The target is an SKP1-like protein from Pentapetalae.

Target sequence: MSTKIIELKSNDGETFKVEEKVAIQSQTIAHMVEDDCANSEIPLPNVTGKILSLVIEYCKKHNVDEANPISAEELKKWDEKFLEIDQPTLFELILGANYLNIKSLLDLTCQTVADMITGKTLDEIRAHFNIENDFTPEEEEEIRRENQWAFE

Starting nanobody, numbered sequentially along the chain: QVQLVESGGGLVQPGGSLRLSCAASGIDIRLSILGWYRQAPGKQRELVARSPYGSTTEYADSVKGRFTISRDNDKSTVYLQMNSLKPEDTAVYYCNILKLRLSRGNFRESWGQGTQVTVSS

Predicted structure:
């Protein structure tokens, strides 16, 4: 009688039709539903269709009201498989979970990063994540010149 | 631009306490890996404490139970509470932040200039 469908639109134009109970696992979307935006397409300007599809897949699996309940052990194994994604996608997913305020997904993805760095030296972290200095050549030259008298 | 400024260092007697602060400007630290490192004269810089997002923290064995890393996300500030200080804790303490870079799938590393901690009787 009351299975309501929410239409979501990614920033690159993909449209997703999702049951309201799945979609409101996002506090961001839940607030939009409370503001009577559920009768029209809800634009999500900070999430690509790729990431939104992953978020929806996660939210569907973690919907506690499904007819086929899943044990905590089975859900953990599913999460491990779900996160067999490349590192750039993992980082995009972290940002999407943060934007959409999905605490369980944010905690899961951030814990995955924490596990990657636990026990590593700083050099190992730099190698693993390809850490780069993000200064422009002009900024690097300015910083180097201003600091030379203090550190050389 | 990310700028890190440490404060709270100084001279303290053995058994004393200090609280180091690292004020981060130009960054939202909520999605950053936060760390404290130290370097004693003639030694390599070593990890003291690391706090990725979430509840996971990592401490050097030599400081477990004595030091506590924490953060205040609203003030963009990282803390290191140092209790039961020993002479071997004497070092320059550095704040380190790894900020997530979406377009590269990696982190931007930033360091503070350091604050001196001296434990001497």
């Amino acid at each position: 009688m009351s299975t309501k469908i929410i239409e979501l639109k990614s920033n690159d134009g993909e449209t997703f039709k999702v049951e309201e109970k799945v979609a409101i696992q996002s506090q961001t979307i839940a607030h939009m539903v409370e503001d009577d935006c559920a009768n029209s397409e809800i634009p999500l300007p900070n999430v690509t269709g790729k990431i939104l599809s992953l978020v929806i897949e996660y939210c569907k699996k973690h919907n506690v009201d499904e007819a086929n309940p899943i044990s905590a052990e089975e859900l953990k194994k599913w999460d491990e498989k779900f996160l067999e994604i490349d590192q750039p996608t993992l980082f995009e997913l972290i940002l999407g979970a943060n934007y959409l305020n999905i605490k369980s997904l944010l905690d899961l993805t951030c814990q995955t990063v924490a596990d990657m760095i636990t026990g590593k030296t700083l050099d190992e972290i730099r190698a693993h994540f390809n850490i780069e200095n993000d200064f422009t050549p002009e900024e690097e030259e300015e910083i180097r010149r201003e600091n030379q008298w203090a550190f050389e | 631009q990310v700028q890190l400024v440490e404060s709270g260092g100084g001279l303290v007697q053995p058994g004393g306490s200090l609280r180091l602060s690292c004020a981060a400007s130009g960054i939202d630290i909520r999605l950053s890996i936060l760390g404290w490192y130290r370097q004693a004269p003639g030694k390599q810089r070593e990890l003291v404490a690391r706090s990725p997002y979430g509840s996971t923290t990592e401490y050097a064995d030599s400081v477990k139970g004595r030091f506590t890393i924490s953060r205040d996300n609203d003030k963009s500030t990282v803390y290191l509470q140092m209790n039961s200080l020993k002479p071997e804790d004497t070092a320059v303490y550095y704040c380190n932040i790894l900020k997530l870079r979406l377009s590269r799938g990696n982190f931007r590393e930033s360091w503070g200039q350091g604050t001196q901690v001296t434990v001497s009787s």

Every structure and every effect on binding described here is a computer prediction, not a measurement.

## Mutant 1: G105D

The nanobody's G105, in CDR3, hydrogen-bonds through its backbone to the target's Q87. With G105D, predicted affinity is preserved, and the starting design stays. The aspartate rests against the target's P88 instead, apparently an even trade.

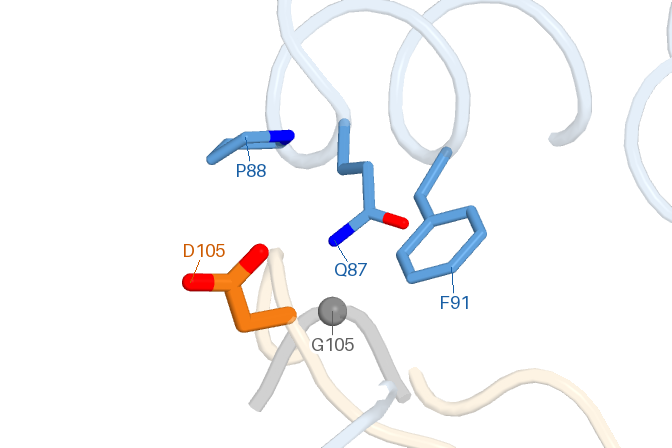
G105D near Q87, P88 and F91, with the old side chain in gray, the new one in orange and target residues in blue. Throughout, dashed lines are the polar contacts of just the one model drawn; some don't hold up in repeat predictions, and the text doesn't count them.

## Mutant 2: R50V

R50, in CDR2, lies against the target's I117 and hydrogen-bonds to the backbone of I117 and K120. The calculations indicate that R50V strongly disfavors complex formation, so it is dropped. No reliable pose emerges to inspect. Valine is short and has no side-chain donors, so it probably cannot replace arginine's hold on the target backbone.

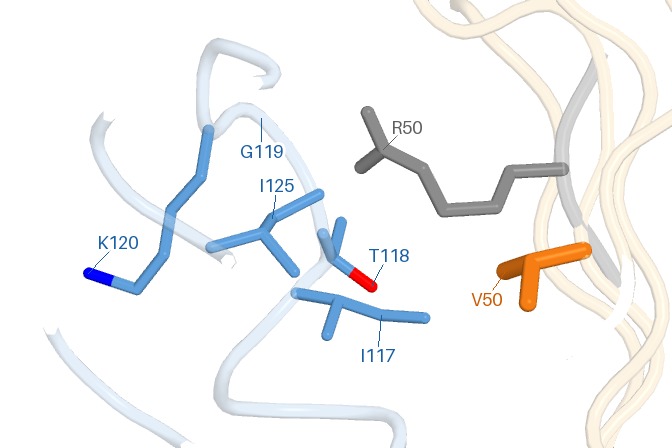
R50V beside target residues I117 to K120 and I125.

## Mutant 3: F107I

F107, in CDR3, sits among the target's hydrophobic F91, V113, F129 and I131. With F107I, predicted affinity is maintained, and the starting design stays. Isoleucine keeps F129 and I131 and makes backbone hydrogen bonds with the target's N130 and E132, while neighboring contacts reshuffle. The aromatic ring seems dispensable.

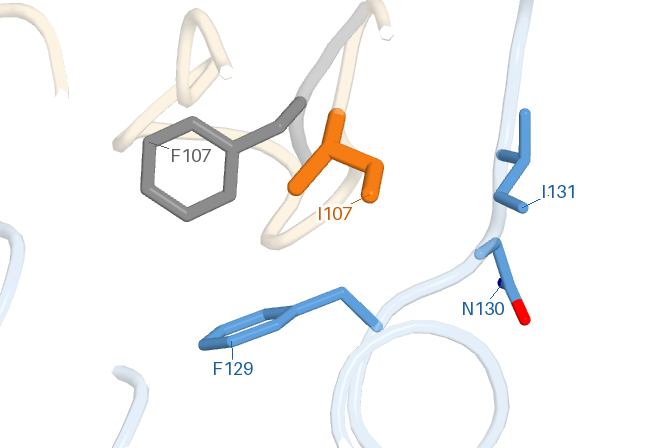
F107I near the target's F129, N130 and I131, with the old binder laid onto the new pose.

## Mutant 4: G105R

G105R returns to the glycine that bonds to the target's Q87. It neither helps nor hurts modelled binding and is not kept. The arginine touches the target's P88 and forms a salt bridge with E92. Since either charge gives much the same result, this position probably contributes little.

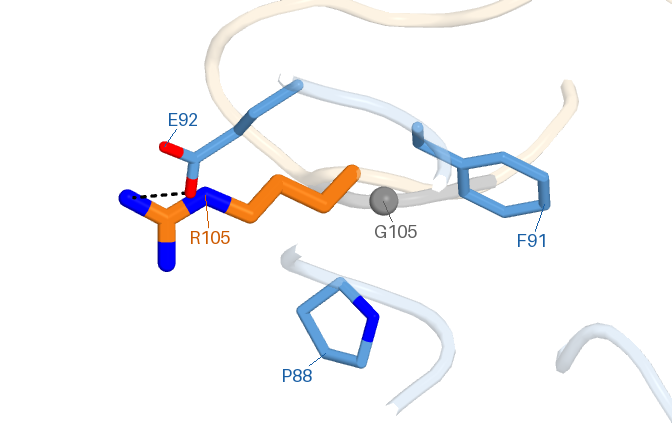
G105R with the target's P88, F91 and E92.

## Mutant 5: E109D

E109, in CDR3, forms a salt bridge with the target's R126. In silico, E109D lowers affinity relative to the best design so far and is set aside. The bridge survives, and the aspartate adds contact with the target's I131 and backbone bonds with E132 and D134, so these contacts don't explain the decline. Perhaps the shorter side chain reaches R126 only at some cost to the loop's shape.

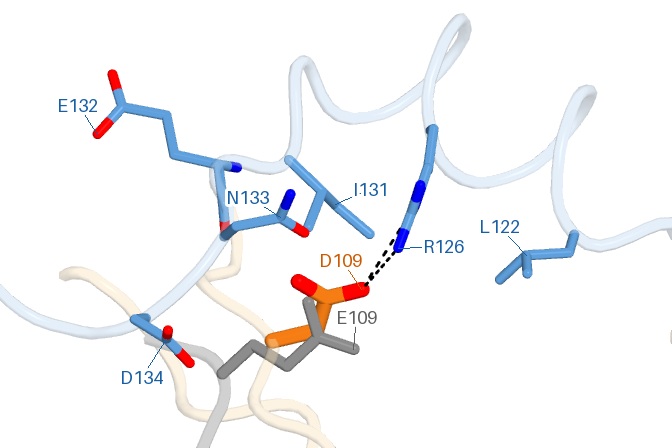
E109D among the target's L122, R126 and I131 to D134.

## Mutant 6: P52L/N106G

P52, in CDR2, touches the target's A114 and I117, while N106, in CDR3, hydrogen-bonds to the backbone of the target's N130. With P52L/N106G, predicted affinity climbs, making this the best design so far.

The pose shifts. L52 keeps the proline's partners, G106 only grazes the target, and the nanobody's Y53 and F107 gain contact with V113 and I117, respectively. Leucine may fill the hydrophobic surface better, or glycine may let CDR3 relax, but neither mutation is tested alone.

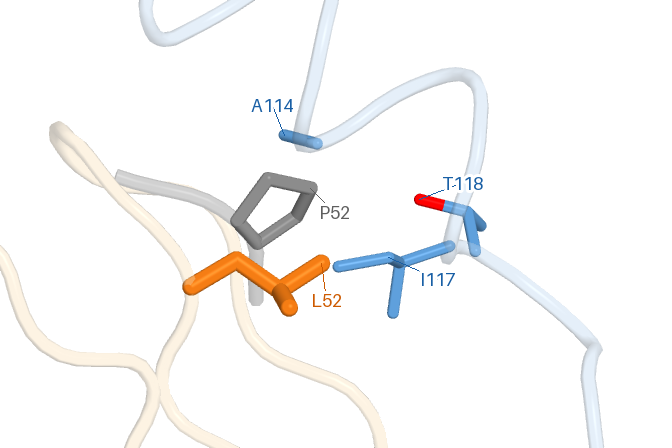
P52L against the target's A114, I117 and T118.

## Mutant 7: L100Y

L100, in CDR3, nestles against the target's F91, I94 and L95. The calculations say L100Y disfavors the complex, so leucine stays. Tyrosine retains only F91, the pose moves, and the nanobody's F107 loses I117. A large ring with a polar tip likely fits this greasy patch less well than leucine does.

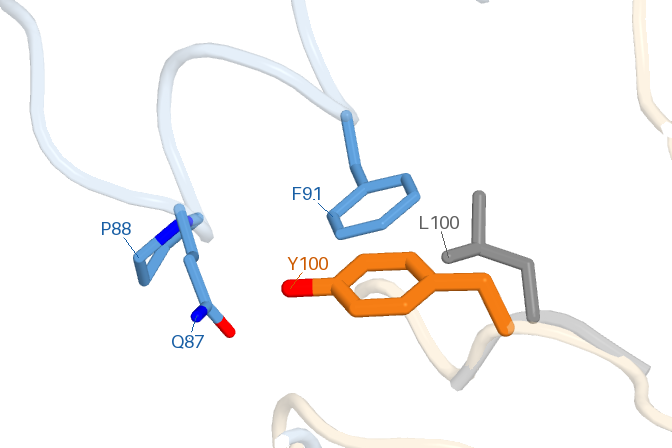
L100Y near the target's Q87, P88 and F91, with the old binder laid onto the new pose.

## Mutant 8: L102P

L102, in CDR3, touches the target's L95. With L102P, predicted affinity improves, and the mutation joins P52L/N106G in the best design so far. The proline meets a different part of the target, F135, E139, E142 and I143, and the nanobody's K99 and R101 also gain contacts in that region. Proline restricts the backbone, so it may favor a useful loop shape.

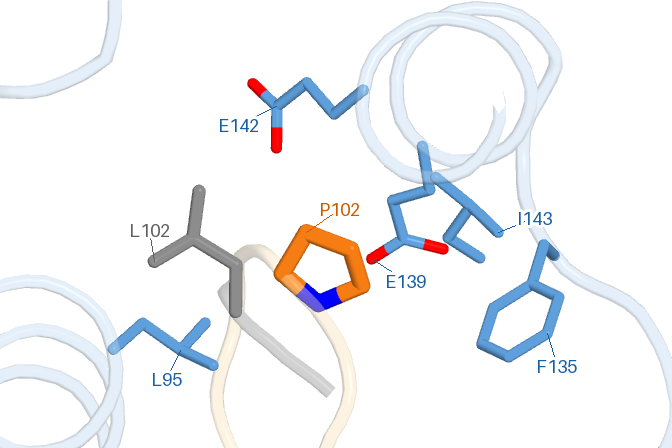
L102P with the target's L95, F135, E139, E142 and I143, the old binder laid onto the new pose.

## Mutant 9: E58D

E58, in CDR2, leans on the target's T118 and hydrogen-bonds to the backbone of G119. E58D makes no real difference to computed binding and is not carried forward. Aspartate keeps both interactions, suggesting that either acid can reach this target loop.

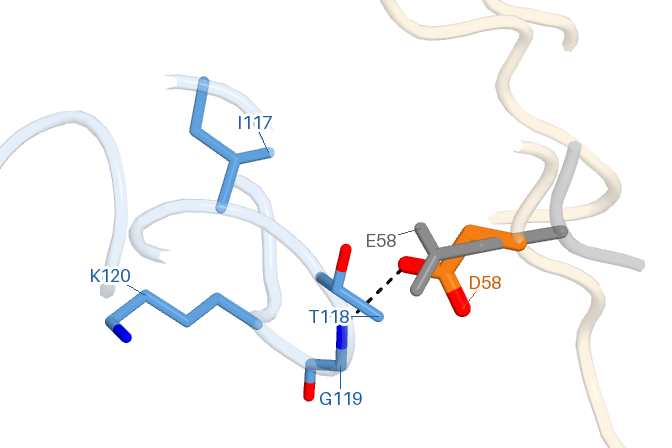
E58D beside target residues I117 to K120.

## Mutant 10: F107A

The nanobody's F107 now contacts the target's F91, I117, F129 and I131, with backbone bonds to N130 and E132. In silico, F107A improves affinity and becomes part of the best design so far.

Alanine keeps only F129, but the pose shifts: the nanobody's I33 reaches F129 too, while R50 gains contact with I125 and a hydrogen bond to the I117 backbone. Removing bulk may let the rest of the nanobody settle against the target. Isoleucine, neutral in the starting design, may have been too large to do the same.

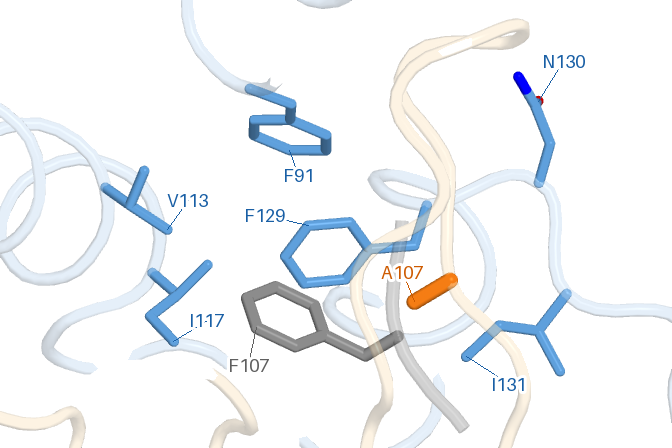
F107A among the target's F91, V113, I117 and F129 to I131.

## Mutant 11: R101I

In the current pose, R101 of CDR3 only brushes the target's F91. With R101I, predicted affinity holds steady, and arginine stays. Isoleucine is just as detached, so the lost charge probably had little to do at the interface.

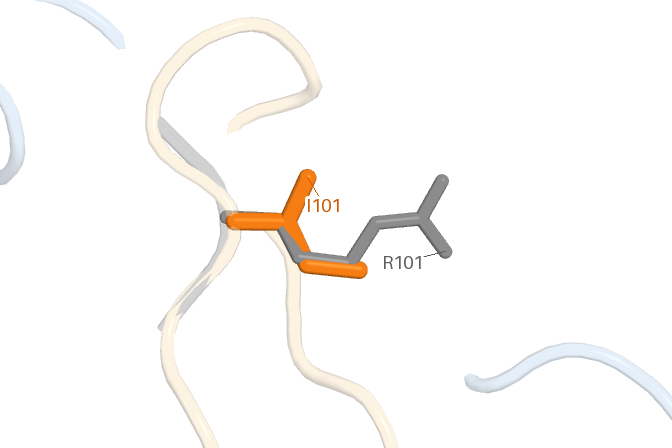
R101I, with no target residue close enough to be drawn.

## Mutant 12: G54L

G54, in CDR2, makes only glancing contact with the target's D107. The calculations indicate that G54L works against complex formation, and it is discarded. Leucine gains no real contact, while the nanobody's S55 and T56 lose interactions with the target's Q111. Glycine allows backbone angles that leucine disfavors, so the swap may distort this turn.

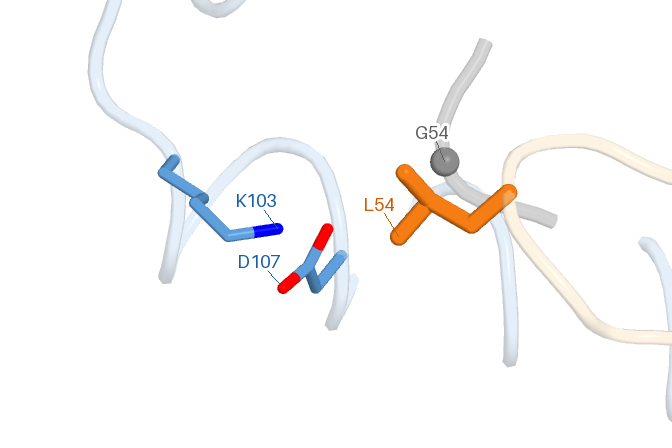
G54L near the target's K103 and D107.

## Mutant 13: T56R/E58D

In CDR2, T56 hydrogen-bonds to the target's Q111 through both backbone and side chain, and E58 holds T118 and G119. With T56R/E58D, predicted affinity worsens, so neither is kept.

D58 preserves its contacts. R56 gives up Q111 for contact with A114, a salt bridge with D115 and a hydrogen bond to T118. E58D alone was neutral in an earlier design, which casts suspicion on the lost Q111 bonds, though T56R is never tested by itself.

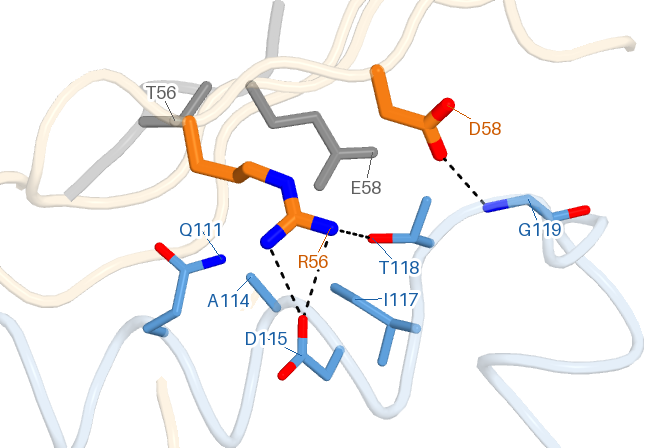
T56R/E58D along the target's Q111, A114, D115 and I117 to G119.

## Mutant 14: R50I

The nanobody's R50 now touches the target's I117 and I125 and bonds to the backbone of I117 and K120. R50I hurts modelled binding, and arginine stays. Isoleucine keeps only its contact with I117, and as the pose shifts, the nanobody's L31 loses I94 and I33 loses F129. As with valine, a hydrophobic side chain seems a poor substitute for arginine's reach and hydrogen bonds.

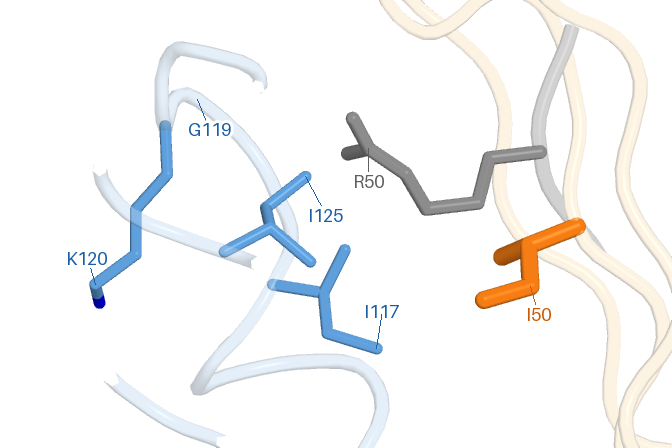
R50I with the target's I117, G119, K120 and I125.

## Mutant 15: R101M

R101M replaces the CDR3 arginine that skims the target's F91. In silico, affinity is on par with the best design so far, which stands. Methionine reaches the target's F135 and I143 without evident benefit, again suggesting a tolerant position.

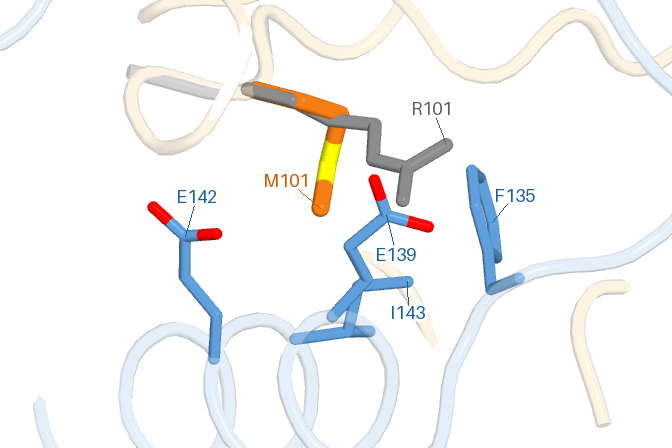
R101M near the target's F135, E139, E142 and I143, with the old binder laid onto the new pose.

## What this target wants

The best design overall carries P52L/L102P/N106G/F107A. It is predicted to bind far better than the start, with a confidently modelled interface.

Final sequence: QVQLVESGGGLVQPGGSLRLSCAASGIDIRLSILGWYRQAPGKQRELVARSLYGSTTEYADSVKGRFTISRDNDKSTVYLQMNSLKPEDTAVYYCNILKLRPSRGGARESWGQGTQVTVSS

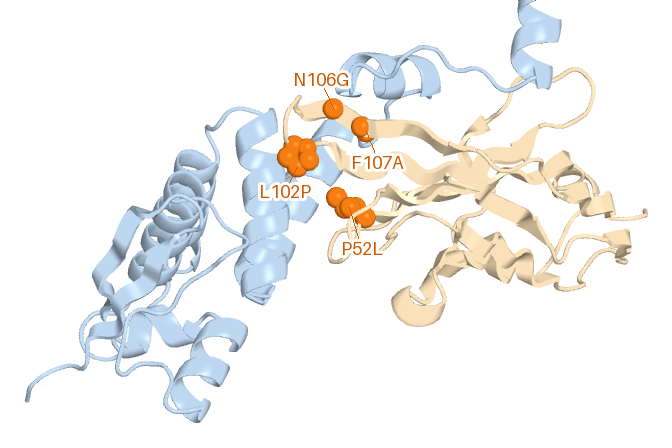
The final complex, with the target in pale blue, the nanobody in pale orange and the side chains that differ from the start as orange spheres.

The predictions favor hydrophobic side chains of moderate size across the target's helices. The nanobody's L31 covers I94 and L95, L52 covers C110 and V113, and L100 meets F91. The target's F129 gathers I33, L98, L100 and A107, while framework residues Y37 and W111 flank its L122.

Around these, the predictions favor well-placed polar residues: arginine at nanobody position 50 for the backbone of I117 and K120, threonine at 56 for Q111, either acid at 58 for G119, and glutamate at 109 for R126.

Loop shape appears to matter too, with glycine favored at 54, alanine at 107 and proline at 102. That proline ends up against the target's F91, E92 and L95, so its benefit may owe more to the backbone than to any one partner. Leucine at 52 and glycine at 106 are supported only as a pair, and positions 101 and 105 look tolerant.

The predictions argue against short hydrophobic side chains at 50, tyrosine at 100, aspartate at 109 and changes that pull CDR2 away from Q111. An extra salt bridge is not, by itself, a sign of a better design.